# Shaping a minibinder against a YdhG-like protein

The target, a bacterial YdhG-like domain-containing protein: MAKVQKPTDIDAYISQFHSDVQAVLREVREAIHRAAPEAEETISYQMPAFRQHGILFYFAAWKGHIGLYPPISGDKAIEKAIARYAGPKGNLQFPLDEPMPLDLIERIVRLRVKQDAEKASAKWNKKAEHSRKPRTSRSSRNPFGIARTGG

The starting minibinder, 90 residues long: SKKDKFIEEVASIFSEIIDKIEALGGYEKEVKGFRDMLDKAHKNRDAKGLDKLMQELTKFLNEKGLPELEEELINVRMAYAEDMEDFINN

Predicted structure:
């Protein structure tokens, strides 16, 4: 039984895998950086993650696929494009025995960056409304602690 | 209530994962610890306790090299993350 080291950063995480899986992980990591150049790398729950205002997403290598979490919503074109990769409960599985869809992954990342920024901006505007003139926004926000700071 | 349904669903899923760990054999002490945590969180309707158990299970499955179960648990975590956050704070 092989013992798995507890990685402290994404380099350490990647180093645990066979060289062909390492290459795929590096491609995905590079695509993420292209789409989110301001995102900070981190490890959470022993998985690679990226954050800006909050957690954008997690990704991990499994036996036959790269997993990407959490489920993606809020853009119908992207939702349609990712449907074939949807696994249990809507989390994404990108097969290792197929070309990695790097352009689609970049689109997903850009959507998450936009959603993260919108949530952060909405939180600030709610605070400003209590101290200044009212603005019309009735959007309800879910305080999700894994990927977002909440109220 | 919504919280009670959430507690029951998550507790049932964790019980199934713990049962799968037990079936592997050789983890009897760890299984007992996980079951004790689950029973306590379930009895007390403690969403924070379930979240702590989630973290401990994830750490264990990763450390022991059980990636299929670890992935199963992560899928559950991500599907219920919004409800978990709501009920930890409520």
């Amino acid at each position: 039984m092989a013992k798995v080291q507890k990685p402290t950063d994404i380099d350490a995480y990647i180093s645990q895998f066979h060289s062909d899986v390492q290459a795929v992980l590096r491609e995905v990591r590079e695509a993420i950086h292209r789409a989110a150049p301001e995102a900070e790398e981190t490890i959470s729950y022993q998985m690679p993650a990226f954050r800006q205002h909050g957690i954008l997403f997690y990704f991990a290598a499994w036996k036959g696929h790269i997993g990407l979490y959490p489920p993606i919503s809020g853009d119908k074109a992207i939702e349609k494009a990712i449907a074939r990769y949807a696994g249990p409960k809507g989390n994404l599985q990108f097969p290792l025995d197929e070309p990695m869809p790097l352009d689609l992954i970049e689109r997903i990342v850009r959507l998450r960056v936009k959603q993260d920024a919108e949530k952060a901006s909405a939180k600030w505007n709610k605070k400003a409304e209590h101290s200044r003139k009212p603005r019309t926004s009735r959007s309800s926000r879910n305080p999700f602690g894994i990927a977002r700071t909440g109220g | 209530s919504k919280k009670d349904k959430f507690i029951e669903e998550v507790a049932s899923i964790f019980s199934e994962i713990i049962d799968k760990i037990e079936a592997l054999g050789g983890y009897e002490k760890e299984v007992k610890g996980f079951r004790d945590m689950l029973d306590k969180a379930h009895k007390n309707r403690d969403a924070k306790g379930l979240d702590k158990l989630m973290q401990e299970l994830t750490k264990f499955l990763n450390e022991k090299g059980l990636p299929e179960l670890e992935e199963e648990l992560i899928n559950v975590r991500m599907a219920y993350a919004e409800d978990m956050e709501d009920f930890i704070n409520n």

The target site spanned strands, loops and helical segments. It offered aromatic rings (Y45, Y58, W62, Y69), other nonpolar residues (M47, I55, P70, P71), polar groups (Q46, H65, N91) and positive charges (including K6, R51, K89, R112, K119).

Nothing was measured in the lab: every structure and every effect came from computational prediction. Each design added mutations to the parent sequence, meaning the best binder so far. The first parent sequence had no reliably predicted position on the target.

## The binder's third and fourth helices

Design 1 combined K59A and K64Y in helix 3 with E71Q in helix 4. In summary, it was a predicted setback. Three charges were removed, but neither version had a dependable pose, so no contact could account for the result.

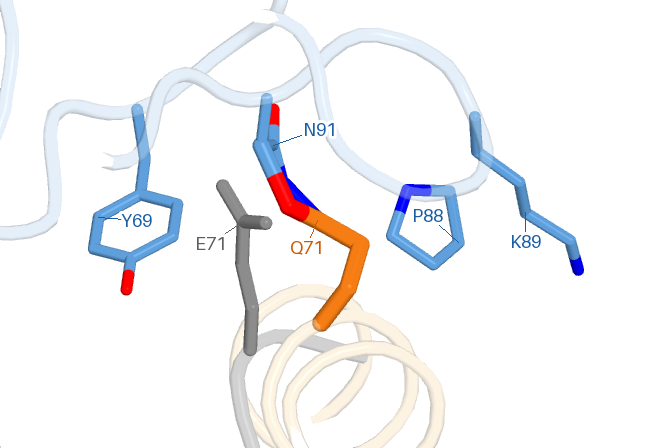
E71Q near target Y69, P88, K89 and N91, with the old binder overlaid on the new pose, the old side chain gray, the new one orange and target residues blue. Dashes in these pictures mark polar contacts in a single prediction; the text counts only contacts that most of the models share.

Design 2 carried E70W, E71P and A79S, all in helix 4. Predicted outcome: loss of affinity. The binder's placement stayed uncertain. Proline lacks the backbone NH that helical hydrogen bonding uses and may have strained the helix, though it was not tested alone.

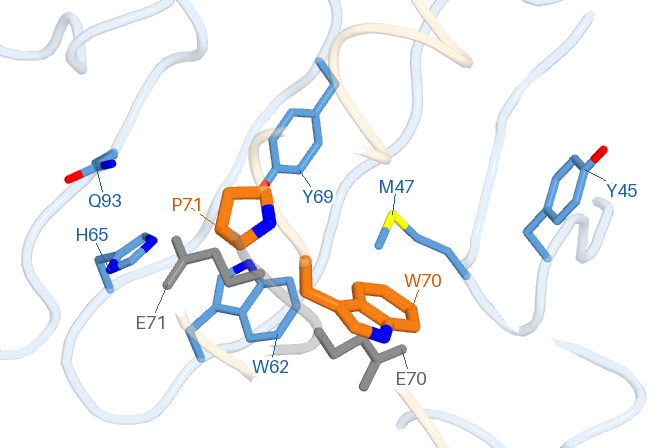
E71P and E70W, with target Y45, W62, H65 and Y69.

Consider design 3, with K59R and E63L in helix 3. Relative to the parent sequence, predicted affinity was about level. Exchanging one positive residue for another and an acid for leucine produced no settled pose, and neither mutation was kept.

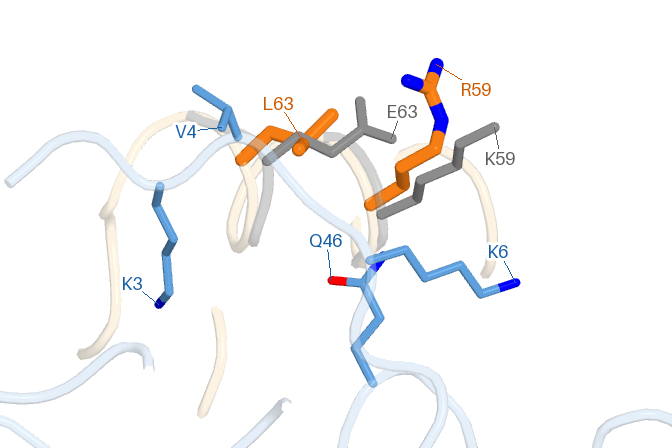
E63L and K59R, with target K3, V4, K6 and Q46.

When the binder took on K64E in helix 3 and E82M in helix 4, in design 4, the result was a predicted loss of binding. One charge was reversed and another removed, with no trustworthy interface to show which mattered.

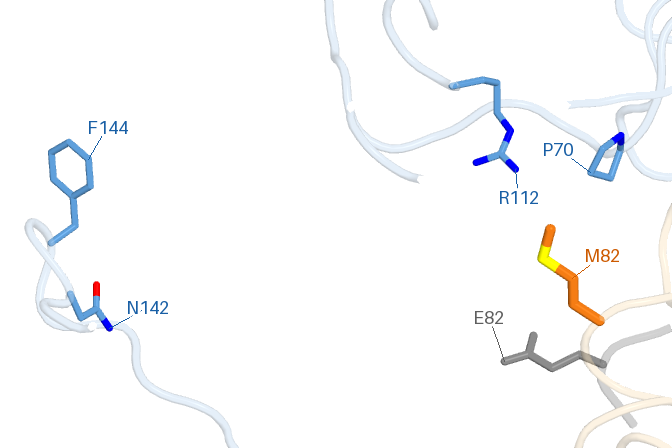
E82M, with target P70, R112, N142 and F144.

Design 5 paired E82M with E63N in helix 3. The computed verdict was a setback. Losing two acids might have reduced attraction to a positively charged site, but there were no reliable contacts to support that inference.

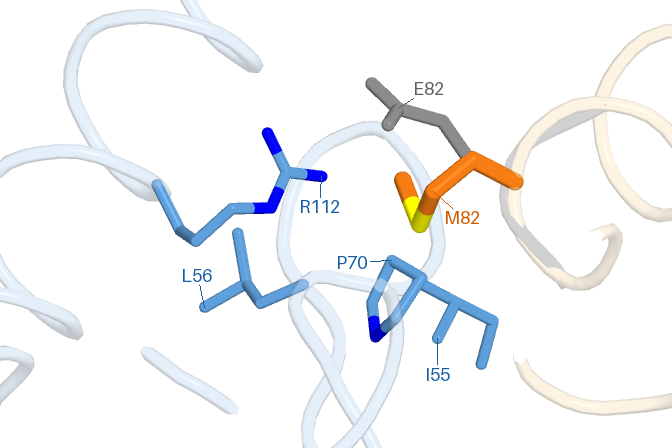
E82M near target I55, P70 and R112, with the old binder overlaid on the new pose.

Design 6 introduced Y27R in a loop, D51Y in helix 3 and E71R in helix 4. Predicted outcome: lower affinity. All three shifted the binder's charge in the positive direction, and its position remained unresolved.

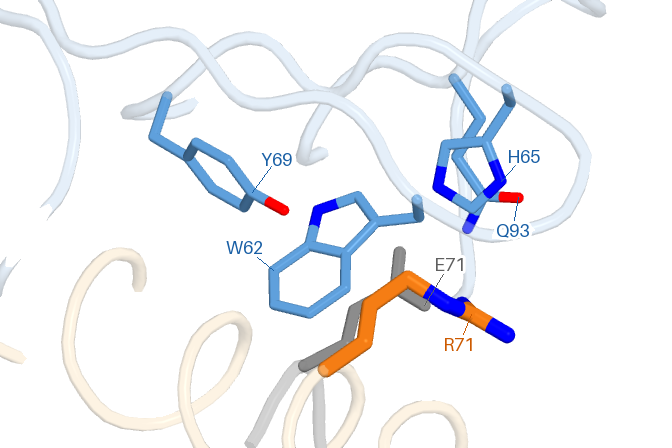
E71R, with target W62, H65, Y69 and Q93.

Consider Y27F, K59N and E71Q, in design 7. Modelled affinity fell below that of the parent sequence. These milder changes removed a hydroxyl from the loop and a charge from each helix, but without a credible pose the loss went unexplained.

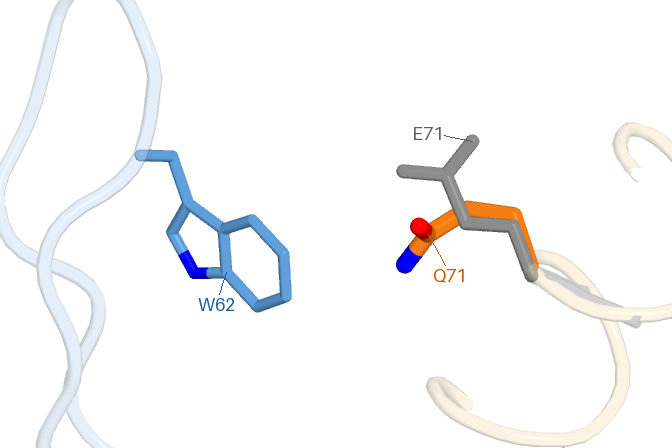
E71Q near target W62, with the old binder overlaid on the new pose.

With K59Y in helix 3 and P67V and E71L in helix 4, design 8 was expected to bind less well. Replacing charged side chains with more hydrophobic ones was not enough to give the binder a definite place on the target.

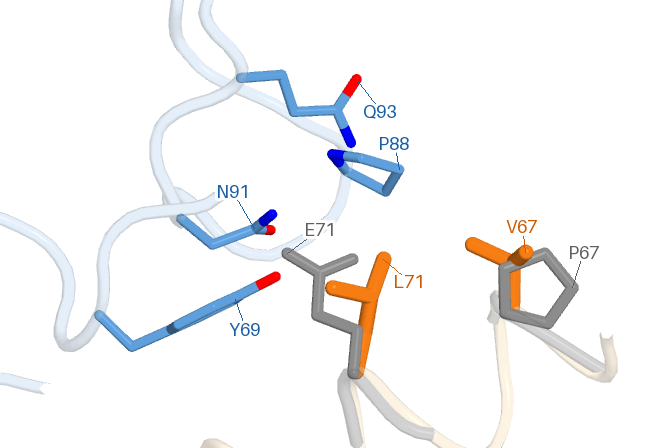
E71L and P67V near target Y69, P88 and N91, with the old binder overlaid on the new pose.

Design 9 made E71R and E85A in helix 4, which amounted to a predicted setback. The helix lost two acids and gained a positive charge, and again no dependable contacts emerged.

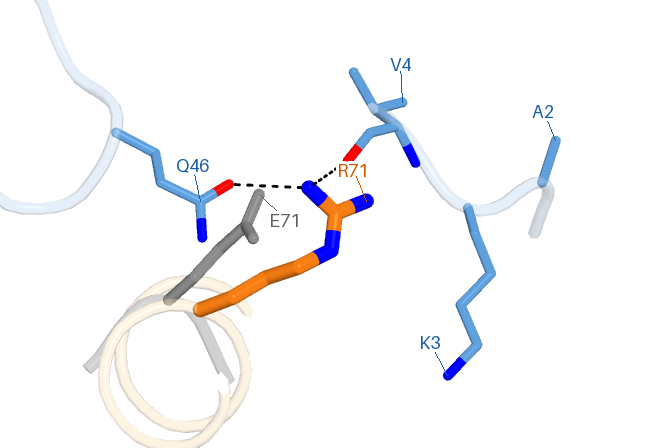
E71R near target K3, V4 and Q46, with the old binder overlaid on the new pose.

Design 10 placed E82R and E85M late in helix 4. Predicted outcome: about the same affinity. The pose stayed uncertain and the mutations were dropped. Two acids were lost here too, so net charge alone could not explain the earlier setbacks.

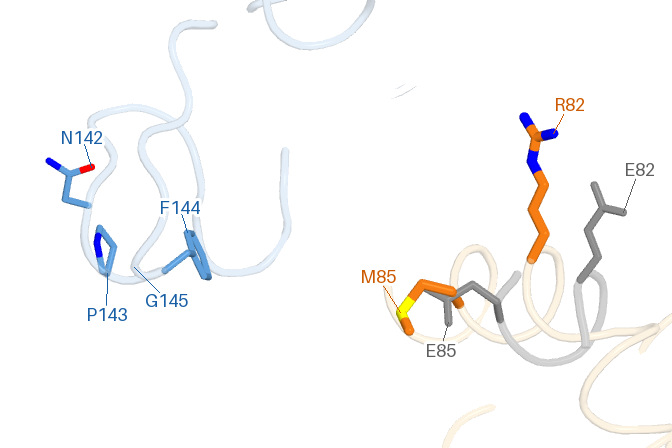
E85M and E82R, with target N142, P143, F144 and G145.

Consider design 11, with Q55N in helix 3 and E71R and E82D in helix 4. Predicted affinity was lowered, with no firm pose to interpret, and the starting binder remained the parent sequence. Every design that replaced binder E71 had fared worse, suggesting that this glutamate was useful, although it was never changed alone.

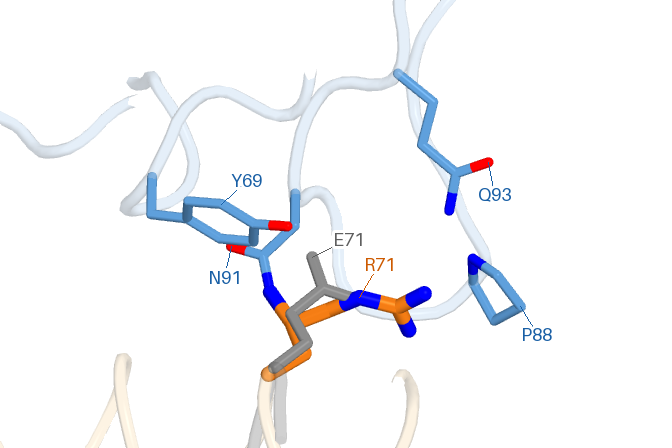
E71R near target Y69, P88 and N91, with the old binder overlaid on the new pose.

When helix 4 took on E70Q, N75G and R77L, in design 12, the result was a large improvement in predicted binding. A well-defined pose appeared, in which binder Q70 rested against target W62 and the backbone of binder G75 hydrogen-bonded to target N91. Binder L77 made no consistent target contact, so any contribution was probably indirect, perhaps through the binder's own fold. No single mutation could be credited, and all three entered the parent sequence.

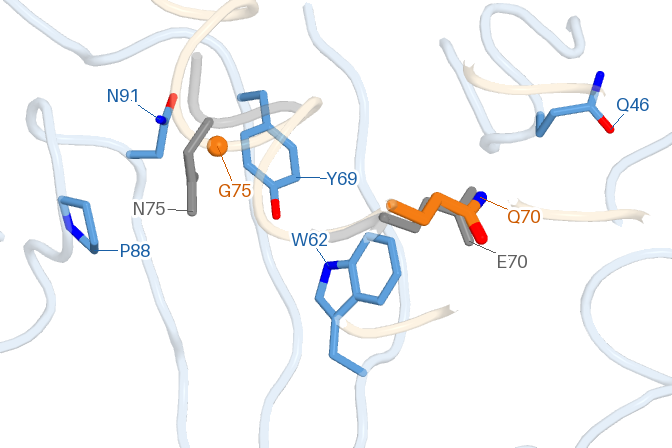
N75G and E70Q, with target W62, Y69, P88 and N91.

## The aromatic patch and its charged rim

Design 13 combined T58S in helix 3, E85K in helix 4 and N90L in the terminal loop. In summary, it was a large predicted setback. Binder T58 had packed against target Y45, whereas serine, a methyl group smaller, only grazed it. Binder E85 had lightly touched target G54 and I55, and binder N90 target K123, but neither replacement held a steady contact.

The pose also shifted. Binder P67 met target W62 and binder E71 hydrogen-bonded to target Y69, while binder G75 lost its bond to target N91 and binder A79 left target P71. Poorer ring packing and a lysine near a positive region were both plausible causes. The mutations were discarded.

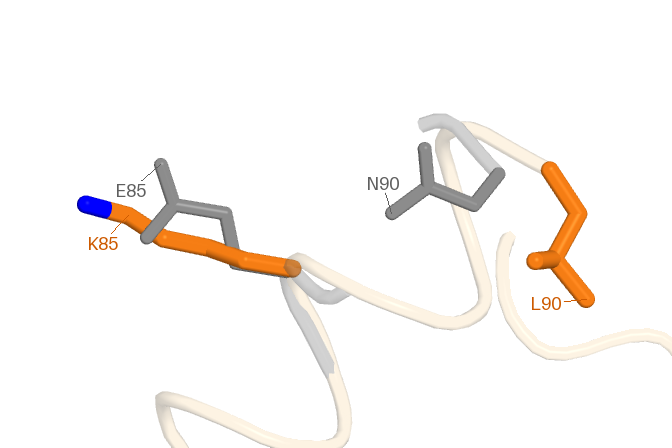
E85K and N90L, with the old binder overlaid on the new pose and no target residue near enough to draw.

Design 14 carried P67M, G75D and E82D along helix 4. Predicted outcome: gain of affinity. Binder M67, like the proline before it, only brushed target W62. Binder D75 kept the backbone hydrogen bond to target N91, added further hydrogen bonding to it and lay against target K89, so the pose had not required glycine.

Binder E82 had only skimmed target R112 and K119, but the shorter D82 formed a salt bridge with R112. The aspartates probably placed their carboxylates well for this polar, positive surface, though neither was isolated, and E82D had not rescued design 11. All three mutations were carried forward.

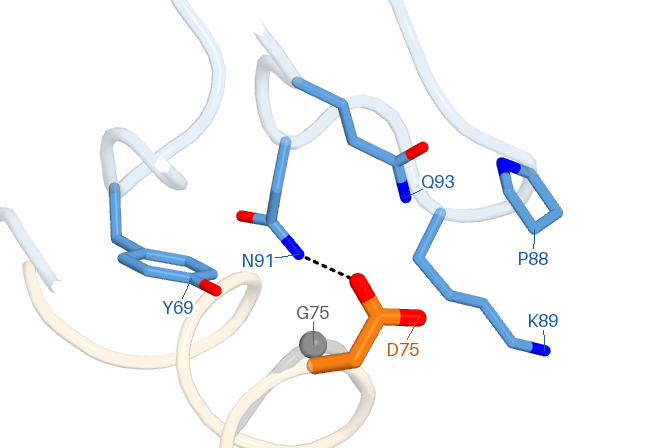
G75D, with target Y69, P88, K89 and N91.

Consider design 15, with M54Q and E63D in helix 3 and D82N in helix 4. Relative to the parent sequence, predicted affinity was sharply lowered. Asparagine resembles aspartate in shape but has no charge, and the salt bridge to target R112 disappeared. Binder position 63 merely traded a glancing contact with target V4 for one with Q5.

Binder Q54 still lay against target Y45, and binder I74 gained packing there. However, binder D51 and Q55 lost their packing on that ring, and D51 its hydrogen bond too. Either the missing charge or the disturbance around the tyrosine could have driven the loss, and nothing was kept.

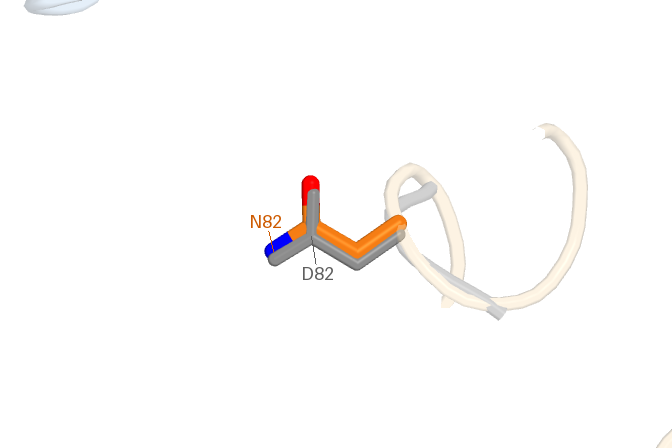
D82N, with the old binder overlaid on the new pose and no target residue near enough to draw.

## Around target Y45 and Y58

When the binder took on Q55K in helix 3 and V76S in helix 4, in design 16, predicted binding improved. Binder Q55 had hydrogen-bonded to target S44 and the backbone of target Y45 while packing against Y45. K55 retained only the packing, for which lysine's long hydrocarbon stem is suitable. Binder position 76 touched target K89 lightly before and after, and binder N62 lost its packing against target Q46. These contacts did not explain the gain. Both mutations joined the parent sequence.

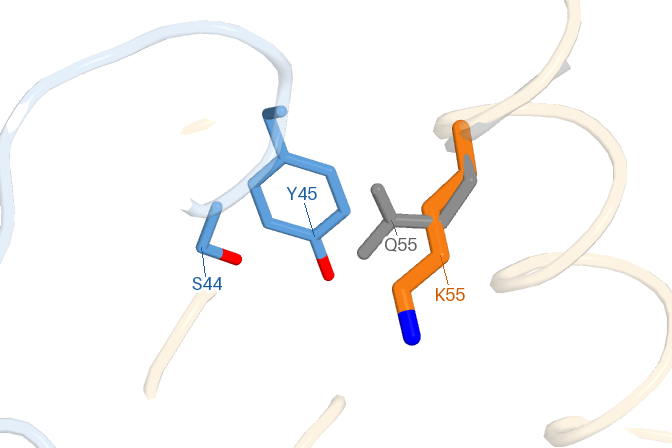
Q55K, with target S44 and Y45.

Design 17 put M54E, K55P and K59R into helix 3. The computed verdict was a large setback. Binder E54 still met target Y45, but P55 made no steady contact. Binder K59 had sat near the like charge of target K6, whereas R59 grazed target Q46.

Binder D51 lost its hydrogen bond to target Y45, and binder T58 moved from that ring to target Q46. Binder I74 gained packing against target Y45, while binder A79 left target P71. Proline within the helix, or a charge in place of methionine, may have unsettled the group around the tyrosine. The parent sequence stayed unchanged.

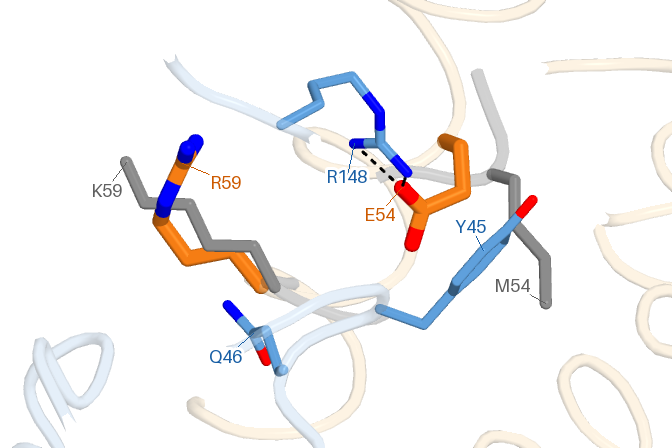
M54E and K59R, with target Y45, Q46 and R148.

Design 18 introduced A81I and N89S in helix 4. Predicted outcome: essentially no change in affinity. Binder A81 had scarcely reached target Y58, whereas the larger isoleucine packed against target Y45, Y58 and P70. Binder position 89 had no steady contact in either form.

Binder M78 gained target P70 but lost M47, and binder I74 and A79 lost their packing against target W62 and P71, respectively. The added bulk seemed to exchange existing contacts for new ones, and the mutations were not kept.

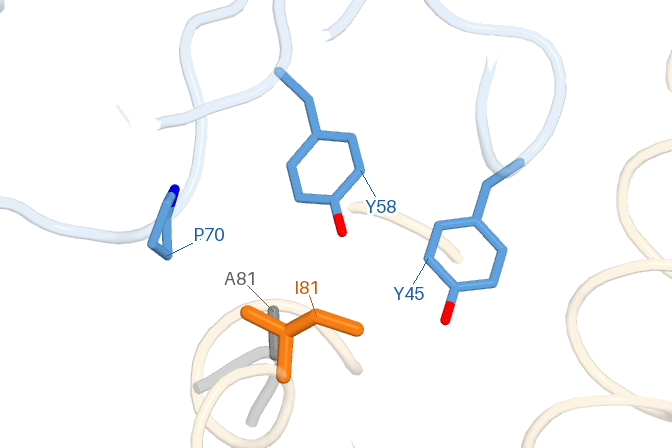
A81I, with target Y45, Y58 and P70.

## The whole interface

The best binder overall was design 16: SKKDKFIEEVASIFSEIIDKIEALGGYEKEVKGFRDMLDKAHKNRDAKGLDKLMKELTKFLNEKGLMELQEELIDSLMAYADDMEDFINN

It differed from the start by Q55K, P67M, E70Q, N75D, V76S, R77L and E82D. Its predicted binding was far better, and its interface was modelled with confidence.

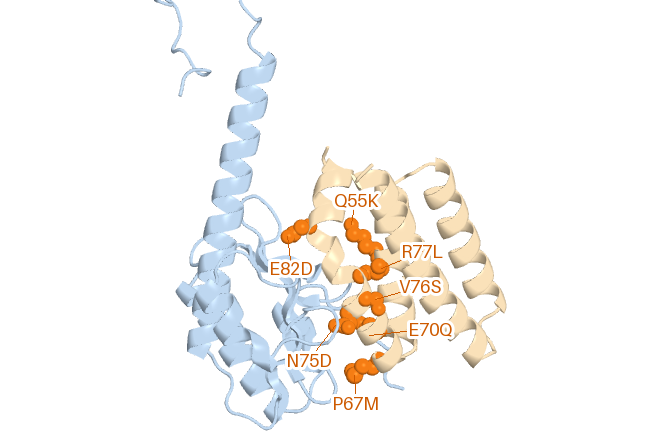
The final complex, with the target pale blue, the binder pale orange and side chains that differ from the start as orange spheres.

The predictions favored a binder that surrounded target Y45 using helix 3, with a hydrogen bond from D51 and packing from the nonpolar parts of M54, K55 and T58. On helix 4, binder M67, Q70 and E71 laid long side chains against target W62, and E71 also hydrogen-bonded to target H65. Hydrophobic binder I74 and M78 together covered target Y45, M47, Y58, W62 and Y69, while the small binder A79 fitted against target P71.

Along the rim, the predictions favored well-placed acids. Binder D75 engaged target K89 and N91, while binder D82, E85 and D86 formed salt bridges with target R112, R51 and K119, respectively. Binder E85 also hydrogen-bonded to the backbone of target I55.

Because mutations always came in groups, the changes to avoid remained inferences. The predictions argued against replacing binder E71 and, once a pose was established, against neutralizing D82, reversing the charge of E85, trimming T58, making M54 polar or putting proline at position 55. Extra bulk at binder position 81 brought no evident benefit. What they favored was nonpolar packing against the target's aromatic rings, bordered by acids within reach of its positive side chains.